Engineer: The target is a bacterial MoaD/ThiS family protein.

Target sequence: MISDHSPLGFLQTLRGKIAMKIEIEFIGFPVIYDLFPEGRHPYSFPGNSIPQLVEDLIVRYGQRLEEALRETGTKRMDPTILVRINGKFISKEEIAGWELGEGDQLTFLKLLAGG

Starting nanobody: QVQLQESGGGLVQAGGSLTLSCAVSGLISSIDAMGWFRQAPGKEREFVAAIESGGGSTYYTDSVKGRFTISRDNAKNTVFLQMNSLKPEDTAVYYCAADEGFDVLFYYRESYYDYWGQGTQVTVSS

Modelled complex:
Amino acid sequence: MISDHSPLGFLQTLRGKIAMKIEIEFIGFPVIYDLFPEGRHPYSFPGNSIPQLVEDLIVRYGQRLEEALRETGTKRMDPTILVRINGKFISKEEIAGWELGEGDQLTFLKLLAGG
Amino acid sequence: QVQLQESGGGLVQAGGSLTLSCAVSGLISSIDAMGWFRQAPGKEREFVAAIESGGGSTYYTDSVKGRFTISRDNAKNTVFLQMNSLKPEDTAVYYCAADEGFDVLFYYRESYYDYWGQGTQVTVSS
Repeated sequence: MISDHSPLGFLQTLRGKIAMKIEIEFIGFPVIYDLFPEGRHPYSFPGNSIPQLVEDLIVRYGQRLEEALRETGTKRMDPTILVRINGKFISKEEIAGWELGEGDQLTFLKLLAGG
Repeated sequence: QVQLQESGGGLVQAGGSLTLSCAVSGLISSIDAMGWFRQAPGKEREFVAAIESGGGSTYYTDSVKGRFTISRDNAKNTVFLQMNSLKPEDTAVYYCAADEGFDVLFYYRESYYDYWGQGTQVTVSS
């Protein structure tokens, strides 16, 4: 006796609340080194997109996390940041719509030498 | 410099449809991001949908994908949210939001939108 609830609709309702488990890494971000030291870090968050991940990080870790990703003096992502997923760089245009999967390895890289 | 006014809210039965409109006035040419947020009773305001002016790309929170469509009519400077297959959990005050720049990383965050309408109530009865 299976309910006639739409499986797709049910899954869509749960997607925003299902914890996605990934590994994240920040390279070139000294301001948040105490939060994310060198290397990959397991991370779980509700959702499946990079913006949802970042929102969760900011809620959990506060303004320093947002400032690390933001261009100083603006309300924009720092244009020097690159995003690498499973070893491959994705374009800035792909970030907004990228769908992460379980076990993905996501790296934020800032290429400028900070010292 | 930019003013937003929502309309089209109301009471609708579950499974029904509703179209929200957001009239935009002022320095419209400076706006690159438009979006809809909603706030249900007792909850934080949450992202619903966004549209980028340049490429027309659209983005949705997962719970509304396939049911809601954001669009714009450049001739009338109006942004729409077509809401189909409405559910009681869609009950909320819906806010139109706008900003001078679309941010590929932060478009979910309400603090990245400088301009806001007053909100319009949508109530979905079971």

Analyst: All structures and binding effects here are computed predictions, not measurements.

Engineer: Numbering each chain sequentially, what does Phe106→Ile in the nanobody's CDR3 do?

Analyst: Predicted affinity falls sharply. Phe106 lies against the target's Val54, Ile58, Glu66, Leu69, Arg70 and Met77, whereas the isoleucine variant has no reliable binding pose. A shorter, branched side chain probably cannot fill this largely hydrophobic pocket.

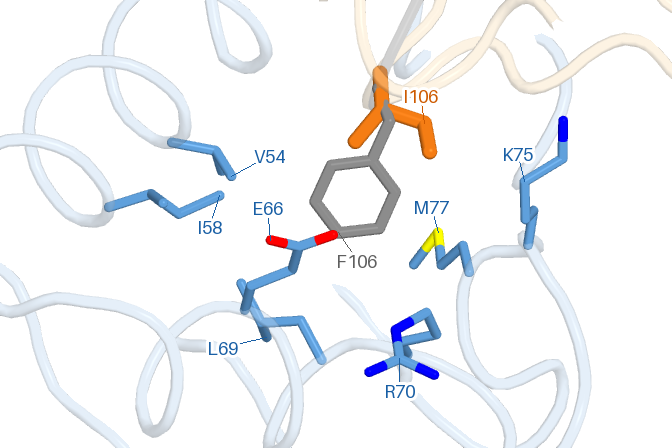
Phe106→Ile, overlaid on the parent's pose near Val54, Ile58, Leu69 and Met77, with the old side chain gray, the new one orange and target residues blue. Here and below, any dashes link polar atoms that lie close in one sampled model; some don't hold up in repeat predictions, and the text doesn't count them.

Engineer: And Gly101→Asp, in the same loop?

Analyst: Predicted affinity rises. Glycine only grazes the target's Arg76, while aspartate rests against it and forms a salt bridge, the likely source of the gain. Nearby, the binder's Tyr108 gains a hydrogen bond to target Gln52, and Phe106 loses contact with target Glu66. This variant becomes the parent sequence.

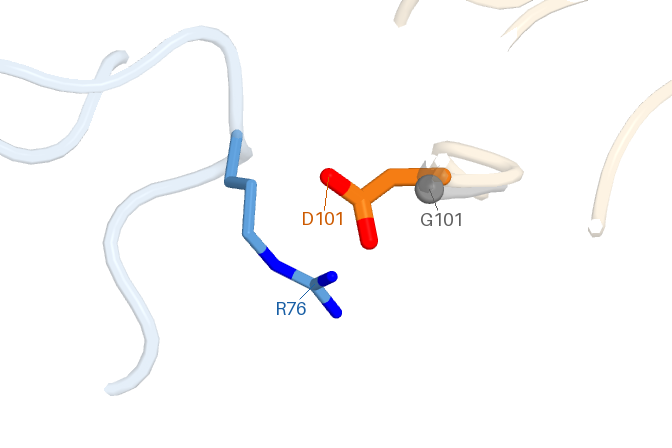
Gly101→Asp beside target Arg76.

Engineer: What about Phe106→Tyr?

Analyst: It underperforms badly in silico, and no dependable pose emerges. The ring is retained, but the added hydroxyl may be too bulky or polar for the pocket around the target's Val54, Leu69 and Met77.

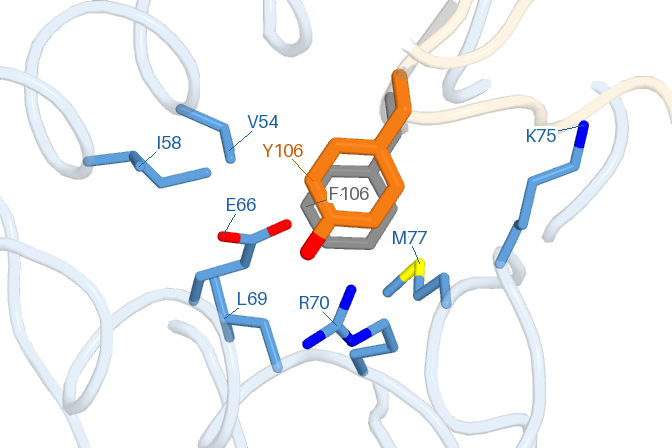
Phe106→Tyr among target Val54, Ile58, Leu69 and Met77.

Engineer: How does Asp103→Tyr in CDR3 fare?

Analyst: Predicted affinity is far lower. Asp103 hydrogen-bonds to the backbone of target Met77, and with tyrosine the complex cannot be modelled confidently. A large ring presumably cannot reproduce that short polar link.

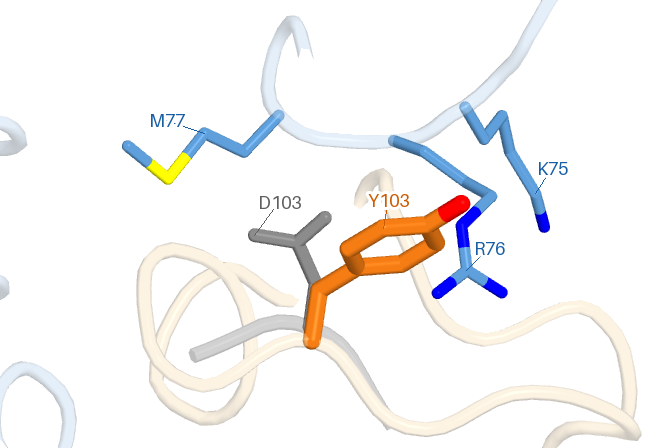
Asp103→Tyr, overlaid on the parent's pose near target Lys75, Arg76 and Met77.

Engineer: What happens with Tyr107→Phe, also in CDR3?

Analyst: Predicted affinity is about the same. The ring still sits against the target's Pro51 and Ala96, but the hydrogen bond to the Ala96 backbone disappears. That bond seems dispensable, though other contacts shift too: target Gln52 now bonds to the binder's Asp62 instead of Tyr108. The parent keeps tyrosine.

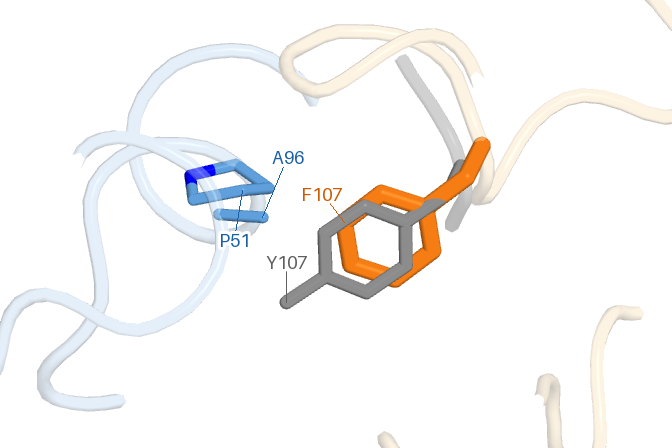
Tyr107→Phe with target Pro51 and Ala96.

Engineer: And Asp103→Lys?

Analyst: Predicted affinity decreases steeply, leaving no trustworthy pose. Lysine cannot accept a hydrogen bond from the target's Met77 backbone, and it brings positive charge near target Lys75 and Arg76. Since neutral tyrosine also does poorly, losing aspartate's bond may matter more than repulsion.

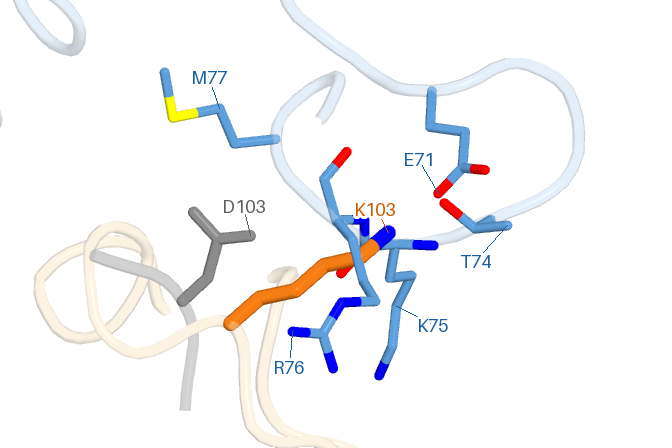
Lys replacing Asp103, overlaid on the parent's pose near target Lys75, Arg76 and Met77.

Engineer: Further along CDR3, what does Arg109→Tyr do?

Analyst: There is a large fall in predicted affinity. Arginine lies along the target's Glu55 and Ile58 and forms a salt bridge with Glu55. Tyrosine touches only Glu55 and has no charge to pair with it, which plausibly explains the loss. The binder's Tyr108 and Tyr112 also lose some interactions.

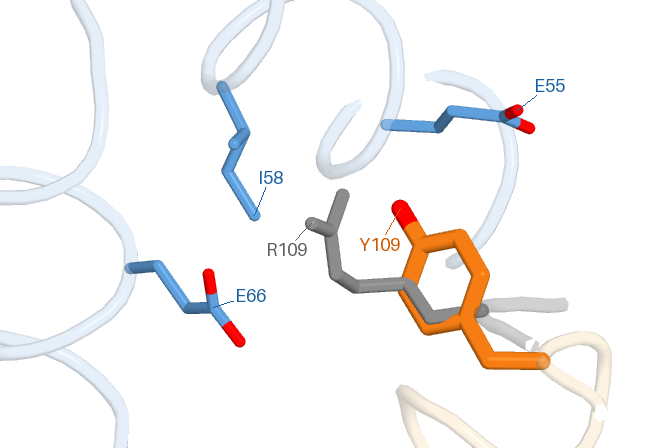
Arg109→Tyr near target Glu55, Ile58 and Glu66.

Engineer: How about Val104→Ile in that loop?

Analyst: Predicted affinity is much lower. Valine touches the target's Ile95 and Ala96; isoleucine keeps these and also reaches Met77 and Lys92, while the binder's Tyr112 stops packing against target Glu66. The contacts do not explain so large a drop, though crowding is possible.

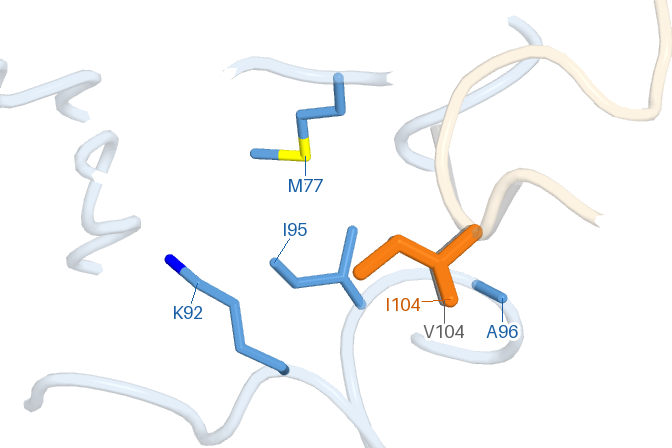
Val104→Ile among target Met77, Lys92, Ile95 and Ala96.

Engineer: What does Phe106→Lys give?

Analyst: The variant heavily underperforms in silico and has no convincing pose. Putting a charge where the ring meets the target's Val54, Ile58 and Leu69 is probably costly.

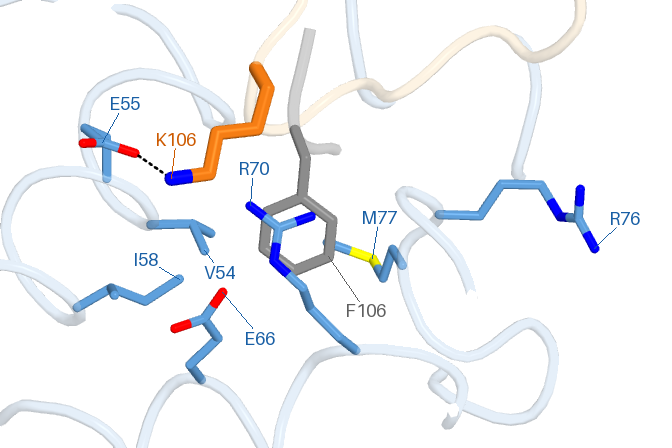
Phe106→Lys near target Val54, Ile58, Arg70 and Met77.

Engineer: And its neighbor, Leu105→Pro?

Analyst: Predicted affinity falls a long way. Leucine nestles against the target's Val54, Leu69 and Met77, but with proline the binding pose is uncertain. Proline restricts the backbone and removes its amide hydrogen, so it may distort the loop carrying Phe106.

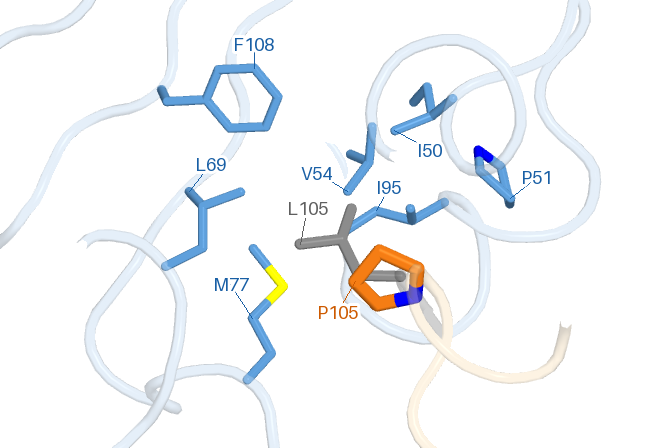
Leu105→Pro near target Val54, Leu69 and Met77.

Engineer: What about Leu105→Thr?

Analyst: Predicted affinity barely changes. Threonine keeps the target's Val54 and Met77 but no longer reaches Leu69. Elsewhere, the binder's Asp32 pairs with target Arg76 and Asp101 bonds to the target's Lys75 backbone, while some packing around target Ile95 to Gly97 is lost. These shifts may offset each other, and leucine stays.

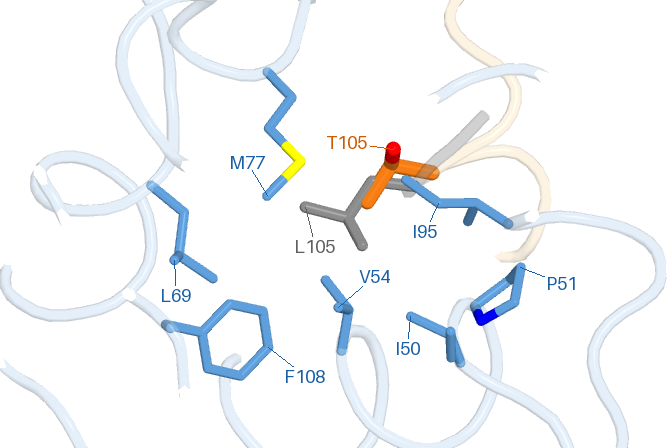
Leu105→Thr near target Val54, Leu69 and Met77.

Engineer: What comes of Asp114→Asn, late in CDR3?

Analyst: Predicted affinity holds roughly steady. The salt bridge to target Lys75 becomes a hydrogen bond, suggesting that a neutral polar partner suffices here. The substitution is not carried forward.

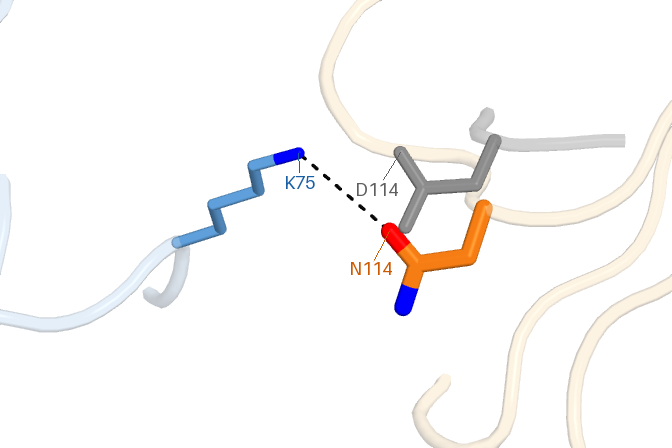
Asp114→Asn beside target Lys75.

Engineer: And Arg109→Lys?

Analyst: Predicted affinity decreases, though less than with tyrosine. Lysine leaves the target's Glu55 and Ile58 and forms a salt bridge with Glu66 instead. The binder's Phe106 also loses target Ile58, and Tyr108 loses target Gln52. Positive charge appears to help, but arginine's longer reach and broad tip seem to suit the site better.

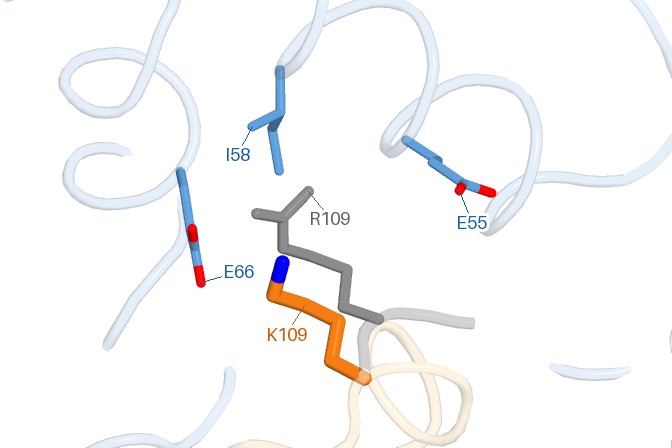
Arg109→Lys near target Glu55, Ile58 and Glu66.

Engineer: In CDR2, what does Ser53→Thr do?

Analyst: It outperforms the parent in silico. Neither residue makes lasting contact with the target, so the effect is presumably indirect. The binder's Tyr108 gains packing against target Glu55 and Tyr112 gains a hydrogen bond to target Arg70, while Phe102 loses target Ala96. Why threonine brings this about is unclear. This variant, which retains Asp101, is the new parent sequence.

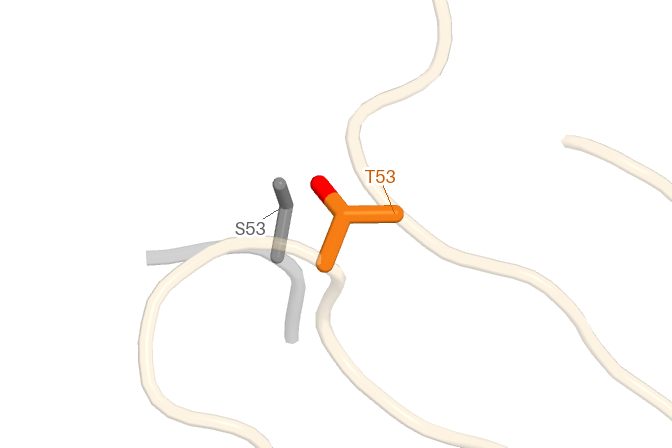
Ser53→Thr, with no target residue close enough to draw.

Engineer: How does Phe106→His do on that parent?

Analyst: Predicted affinity is far lower, with no credible pose. Phenylalanine here touches the target's Val54, Ile58, Leu69, Arg70, Arg76 and Met77. Histidine is aromatic too, but probably too small and polar to replace it.

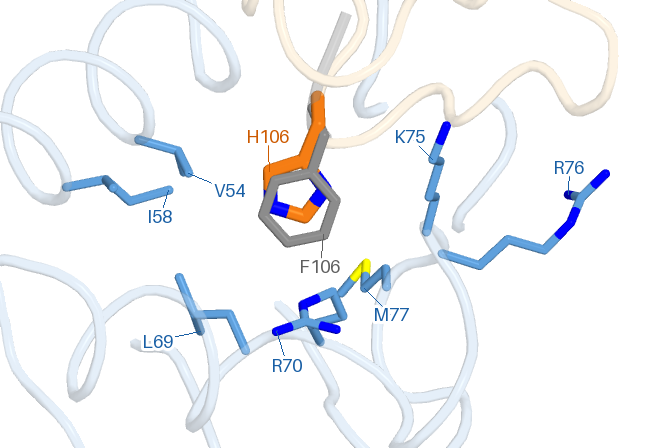
Phe106→His, overlaid on the parent's pose near target Val54, Ile58, Leu69 and Met77.

Engineer: And Phe106→Asn?

Analyst: Again predicted affinity falls steeply, and the pose is unresolved. A small amide would leave much of the pocket empty and offer little to its hydrophobic walls.

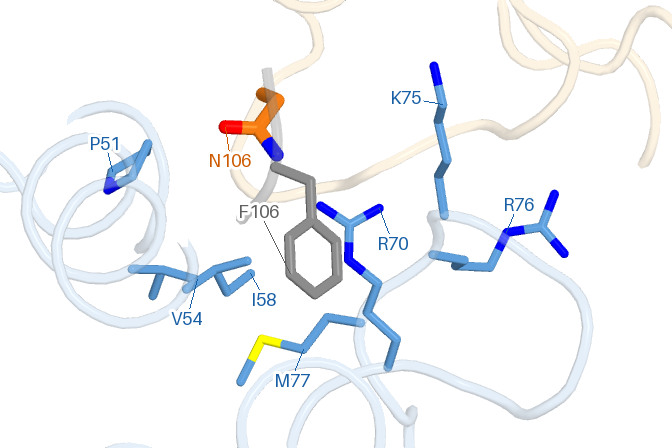
Phe106→Asn near target Val54, Ile58, Arg70 and Met77.

Engineer: What about Tyr112→Arg in CDR3?

Analyst: Predicted affinity decreases greatly. Tyrosine packs against the target's Glu66, Arg70 and Lys75 and hydrogen-bonds to Glu66 and Arg70. Arginine keeps only Lys75, through packing and backbone hydrogen bonds. Losing the link across this patch likely hurts, and the nearby positive charges may disfavor arginine.

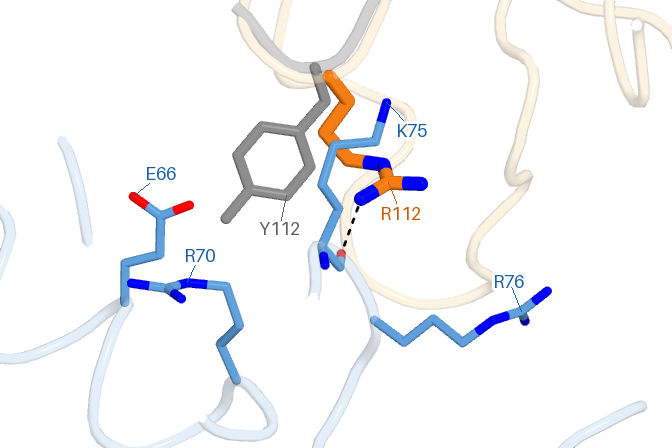
Tyr112→Arg near target Glu66, Arg70, Lys75 and Arg76.

Engineer: And Leu105→Val?

Analyst: Predicted affinity is essentially unchanged. Valine keeps the target's Val54 and Met77 and trades Leu69 for Ile95. The binder's Asp101 and Phe106 gain contact with target Lys75, while Tyr107 loses target Ala96. As with threonine, a smaller side chain seems tolerated, but the parent keeps leucine.

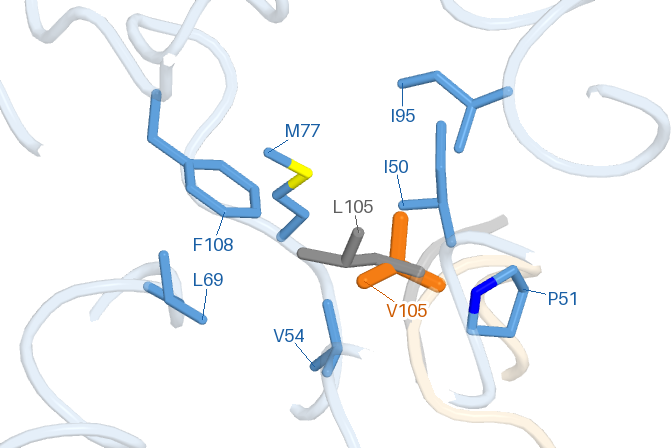
Leu105→Val near target Val54, Leu69, Met77 and Ile95.

Engineer: Which design comes out best overall?

Analyst: The one carrying Gly101→Asp and Ser53→Thr. Its predicted affinity is far higher than the starting nanobody's, and its interface is modelled with confidence.

Final sequence: QVQLQESGGGLVQAGGSLTLSCAVSGLISSIDAMGWFRQAPGKEREFVAAIETGGGSTYYTDSVKGRFTISRDNAKNTVFLQMNSLKPEDTAVYYCAADEDFDVLFYYRESYYDYWGQGTQVTVSS

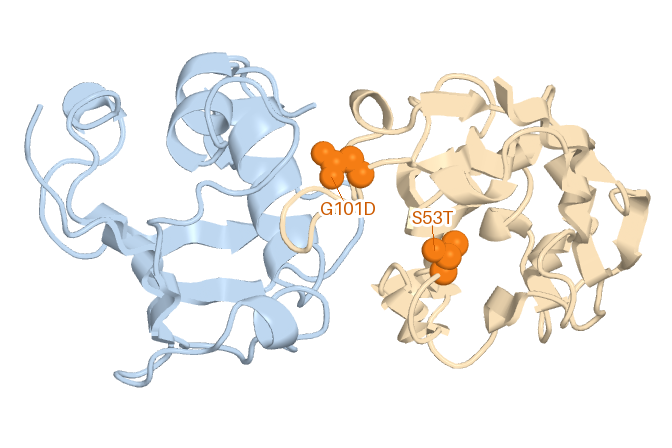
The final complex, with the target pale blue, the binder pale orange and the side chains of Thr53 and Asp101 as orange spheres.

Engineer: So what does this target want from a binder?

Analyst: The predictions favor an interface carried mainly by CDR3, with Phe106 in the pocket formed by the target's Val54, Ile58, Leu69 and Met77. Around it, they favor the binder's Asp103 bonding to the target's Met77 backbone, Asp101 pairing with target Arg76, Arg109 pairing with target Glu55, and Tyr112 spanning target Glu66 and Arg70. They also favor a compact valine at binder position 104 and, away from the interface, threonine at 53.

Other binder positions look more forgiving: 105 accepts leucine, valine or threonine, 107 either tyrosine or phenylalanine, and 114 aspartate or asparagine. The predictions argue against replacing Phe106, even with a similar ring, and against tyrosine or lysine at 103 or 109, extra bulk at 104, proline at 105 and arginine at 112.